A binder for this site on the type-5 uracil-DNA glycosylase from Pseudovibrio must cover exposed leucine, proline and phenylalanine side chains while accommodating the charged groups around them. The starting design, a 63-residue minibinder, approaches with its first and third helices.

Target sequence: MRELHPDWHNAPVLDFGPVDASLIVVGLAPGHKGGNRTGIPFFGDFSGEMLNGALTASGFASYKDVAAPELGIEPLDVRITNVVKCMPPKNAPKPAEIRSCRPFFLDSMLVSDQTRAVVAVGRTAHEELLKAFELKLKDYPFGHNRETQLTPFLRMFSSFHCSQYNVNTRRITAEQFTAVFMRVREYLNSL

Starting design: MTEEELEASLRFLERLIERIDNPESKKKLRELAEEVKKSSKENEEEMTEGFRKFIRLFRKVRR

All structures and effects on binding here are computed, not measured. Each mutant is compared with the incumbent, the best design so far. Residues numbered above 100 belong to the target, and the rest to the binder.

## Mutant 1: position 4

The interface after E4→K is plausibly more stable in the model. On helix 1, E4 lies near the like-charged D139, whereas K4 packs against it and forms a salt bridge, probably turning repulsion into attraction. Binder residues E5, S9 and R52 also gain hydrogen bonds to the target backbone. This mutant becomes the incumbent.

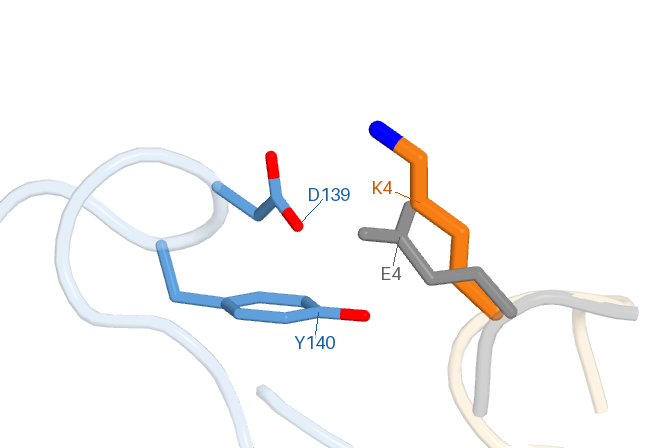
E4→K near target D139 and Y140, with the old side chain gray, the new one orange and target residues blue. These views use one predicted model apiece and draw its polar contacts as dashes; the discussion ignores those that don't recur across predictions.

## Mutant 2: positions 4, 11 and 15

With K4→N, R11→K and R15→N in place, predicted binding falls. N4 gives up the salt bridge to D139, K11 loses arginine's hydrogen bond to the E134 backbone, and N15 offers E134 a hydrogen bond instead of a salt bridge. Removing positive charge beside these acids is a likely cost. The incumbent stands.

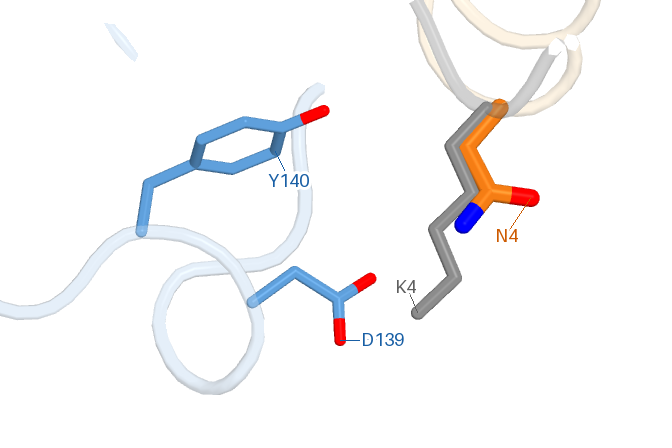
K4→N beside target D139 and Y140.

## Mutant 3: positions 15, 18 and 19

For the mutant combining R15→K, E18→S and R19→M, predicted affinity improves. K15 keeps the salt bridge to E134 and adds a hydrogen bond to the A132 backbone. M19 exchanges a salt bridge with D107 for nonpolar contact with L106, while position 18 makes no lasting contact in either form. Their contributions cannot be separated, and all three are carried forward.

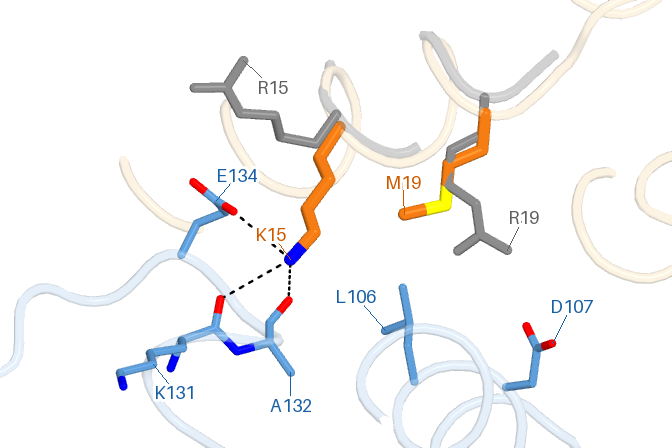
R15→K and R19→M with target L106, D107, A132 and E134.

## Mutant 4: positions 11, 51 and 59

The model indicates that R11→Y, F51→E and R59→Q greatly weaken the interface. It cannot place this mutant reliably, so the new contacts are unknown. In the incumbent, which is retained, R11 binds the E134 backbone, F51 covers T151, P152 and F153, and R59 lies against L110 and V111. Burying a carboxylate at position 51 could be especially costly.

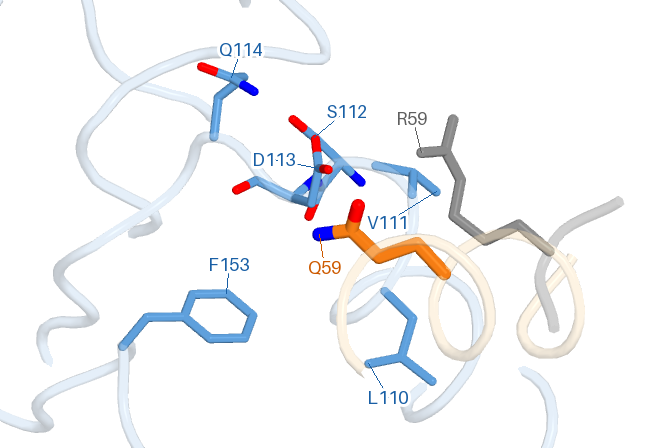
R59→Q, laid onto the incumbent's pose, near target L110, V111 and D113.

## Mutant 5: positions 11, 15 and 52

After R11→K, K15→Y and R52→V, the modelled interface is plausibly less stable. K11 makes no lasting contact, and Y15 rests on E134 without lysine's salt bridge or its bond to A132. On helix 3, V52 escapes the like charge of R116 and touches D113 and F153, but any benefit appears outweighed. None is kept.

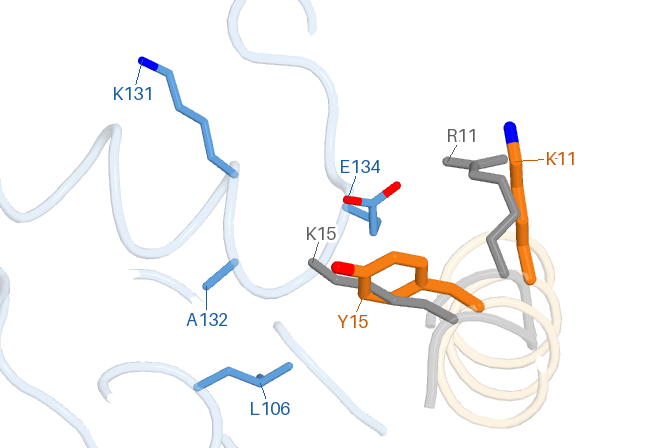
K15→Y and R11→K near target A132 and E134.

## Mutant 6: position 8

With A8→L in place, predicted binding falls sharply. Leucine touches L135 just as alanine does, but K4 loses its salt bridge to D139 and R11 its hydrogen bond to the E134 backbone. The extra bulk probably displaces helix 1 from these partners. A8 stays.

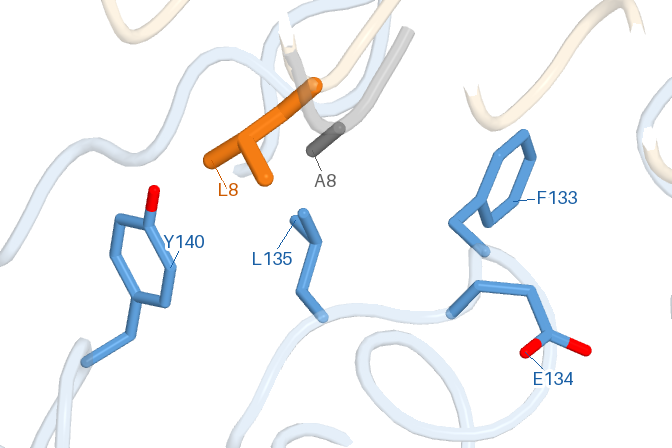
A8→L among target F133, E134, L135 and Y140.

## Mutant 7: positions 9, 16 and 51

For the S9→T, L16→I and F51→Y mutant, computed affinity declines. T9 now packs against P152, while I16 and Y51 keep their predecessors' partners. Elsewhere, T48 loses P152 and R59 loses L110, which may reflect a small shift of helix 3, though no single replacement can be blamed. The incumbent remains.

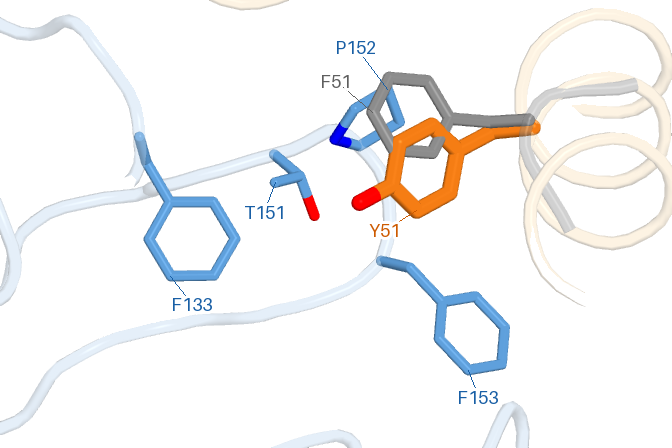
F51→Y against target T151, P152 and F153.

## Mutant 8: position 58

According to the model, F58→L weakens the interface. The phenyl ring on helix 3 lies against L110, which the shorter leucine only grazes. Poorer coverage of this nonpolar side chain is the likely cause, and F58 is retained.

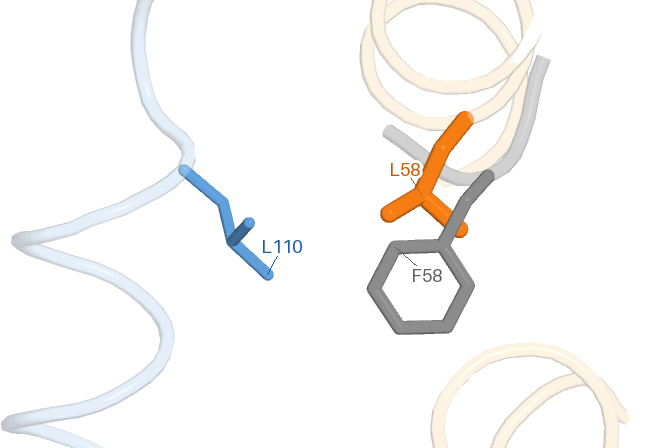
F58→L opposite target L110.

## Mutant 9: position 16

The predicted interface after L16→M is plausibly less stable. Both side chains meet L110 from helix 1, so the contacts offer no explanation. L16 stays.

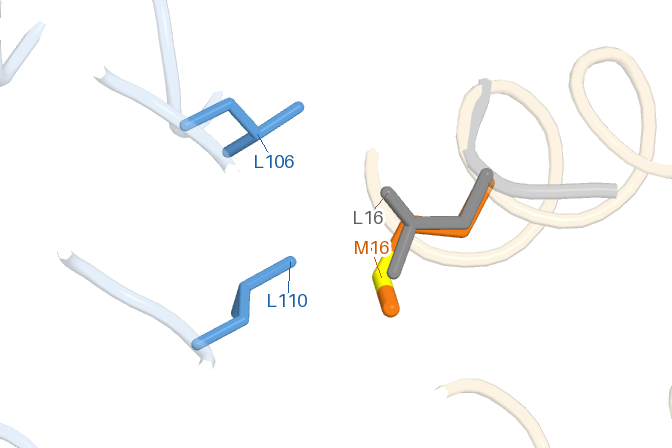
L16→M near target L106 and L110.

## Mutant 10: positions 5, 15 and 63

With E5→A, K15→R and R63→H in place, binding is expected to fall. A5 scarcely reaches Q149, against which glutamate packs. R15 preserves the salt bridge to E134 but lacks the bond to the A132 backbone, and neither terminal residue at 63 engages the target. Either lost contact could matter, and the mutant is discarded.

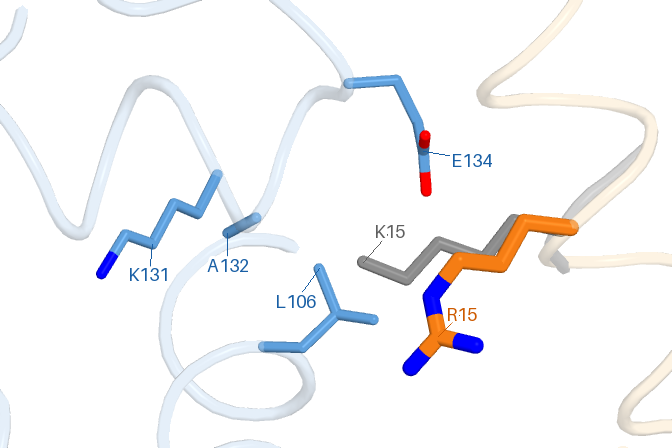
K15→R with target L106, A132 and E134.

## Mutant 11: position 15

For K15→Y alone, predicted affinity declines. The ring packs against L106 and E134 but forfeits both the salt bridge and the hydrogen bond to A132. These polar interactions appear to be worth more than the added nonpolar contact, so K15 remains.

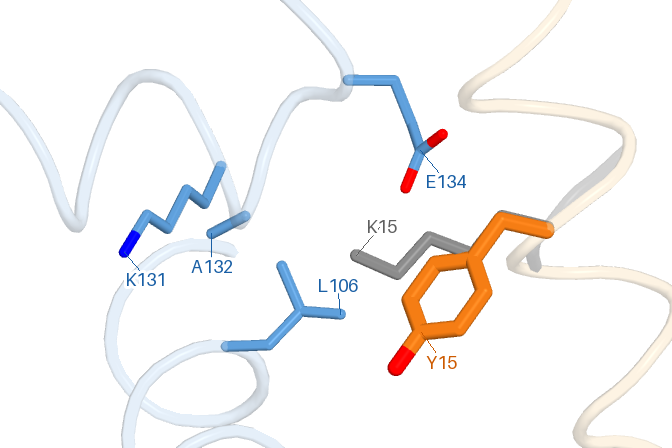
K15→Y beside target L106, A132 and E134.

## Mutant 12: positions 12, 42 and 51

The model indicates that F12→L, E42→T and F51→Y strengthen the interface. L12 keeps L106, F133 and E134 but releases L110 and A132. Y51 retains phenylalanine's partners, and position 42, on helix 2, stays clear of the target.

Meanwhile T2 gains a hydrogen bond to Y140, A8 reaches E134 and K15 reaches L106, although F58 loses L110. A smaller residue at 12 may let helix 1 settle closer, but no mutant tests this alone, and Y51 also appears in the unfavorable mutant 7. All three replacements enter the incumbent.

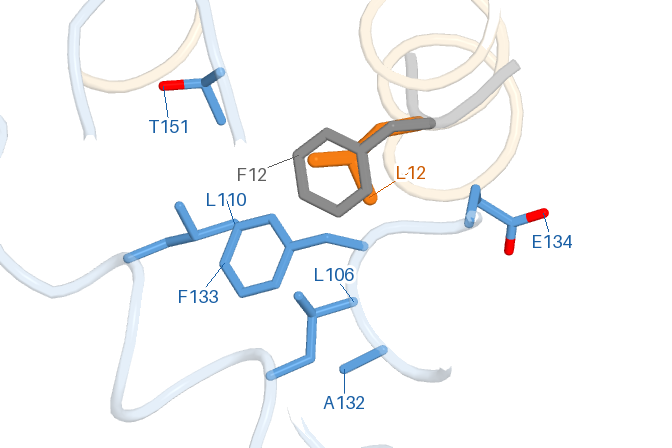
F12→L among target L106, L110, F133 and E134.

## Mutant 13: position 21

After D21→P, the modelled interface is plausibly as stable as before. Neither residue in this binder loop makes lasting contact with the target, consistent with the neutral result. The incumbent keeps D21.

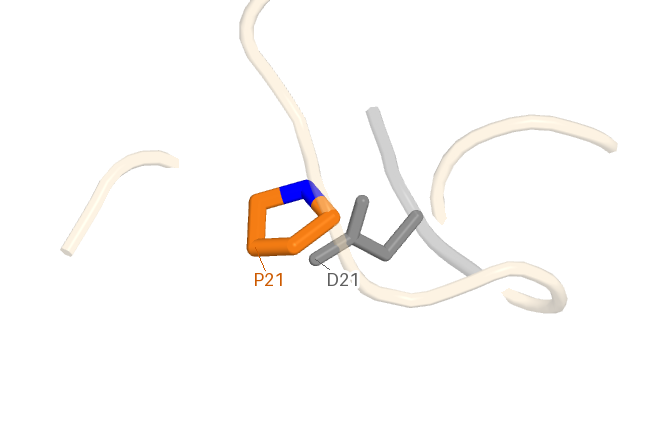
D21→P, with no target residue close enough to be drawn.

## Mutant 14: positions 9, 52 and 55

With S9→W, R52→N and I55→Y in place, computed binding falls steeply. W9 gains packing and backbone hydrogen bonds along Q149 to P152, but M1 loses Q149 and T151, and T2 loses Y140, suggesting that the ring crowds the binder's N-terminus. N52 also surrenders the salt bridge and backbone bond to D113, and Y55 loses isoleucine's contact with F153. None is adopted.

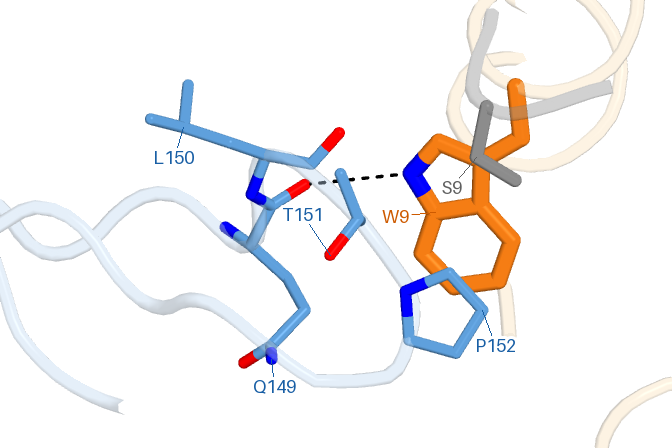
S9→W against target Q149, L150, T151 and P152.

## Mutant 15: positions 5, 8 and 15

For the E5→D, A8→S and K15→R mutant, predicted affinity declines markedly. The shorter D5 loses Q149 and hydrogen-bonds to Y140, while T2 loses its own bond to that residue. S8 keeps only L135, placing a hydroxyl near a nonpolar side chain. R15 retains E134 but loses L106 and A132. Several losses probably compound, and the incumbent stands.

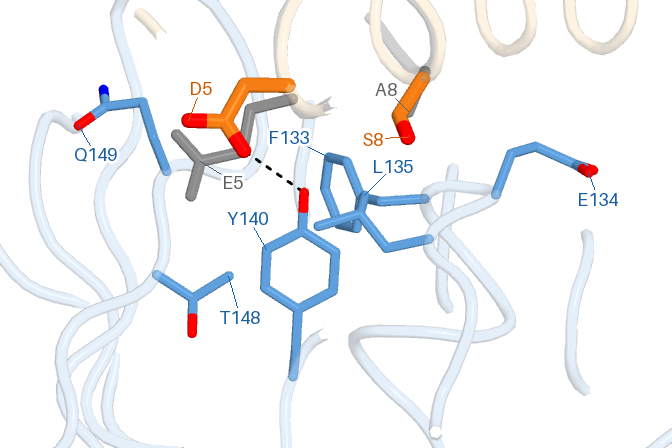
E5→D and A8→S near target E134, L135, Y140 and Q149.

## What the site asks of a binder

The best design is mutant 12, which carries E4→K, F12→L, R15→K, E18→S, R19→M, E42→T and F51→Y. Its interface is confidently modelled, and it is predicted to bind far better than the starting design.

Final design: MTEKELEASLRLLEKLISMIDNPESKKKLRELAEEVKKSSKTNEEEMTEGYRKFIRLFRKVRR

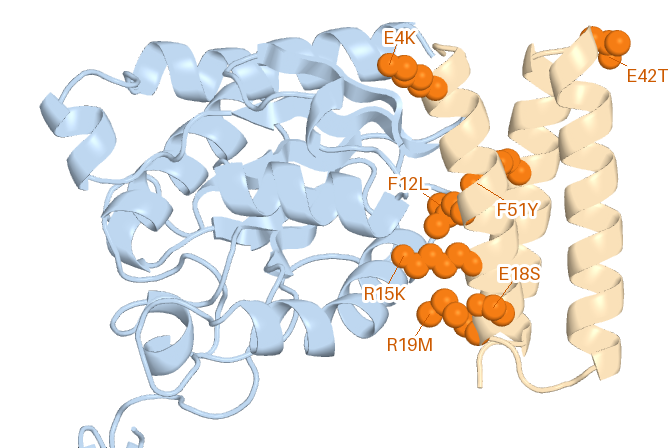
The final complex, with the target pale blue, the binder pale orange and side chains that differ from the start as orange spheres.

On helix 1, the predictions favor lysine at 4 facing D139, lysine at 15 linking E134 and A132, and a small alanine at 8 against L135, each supported by a single replacement. Combined replacements also suggest keeping E5 against Q149 and R11 on the E134 backbone.

The nonpolar surface is best served in these models by leucines at 12 and 16 over L106, L110 and F133, an aromatic ring at 51 over T151 to F153, and isoleucine at 55. Phenylalanine is preferred to leucine at 58, although its L110 contact is absent from the final model. R52 and R56 pair with D113, and R62 with D107.

The predictions disfavor an acid at 4, bulk at 8, methionine at 16 and tyrosine at 15. Less certainly, they also argue against a charge at 51 and large rings at 9 or 55.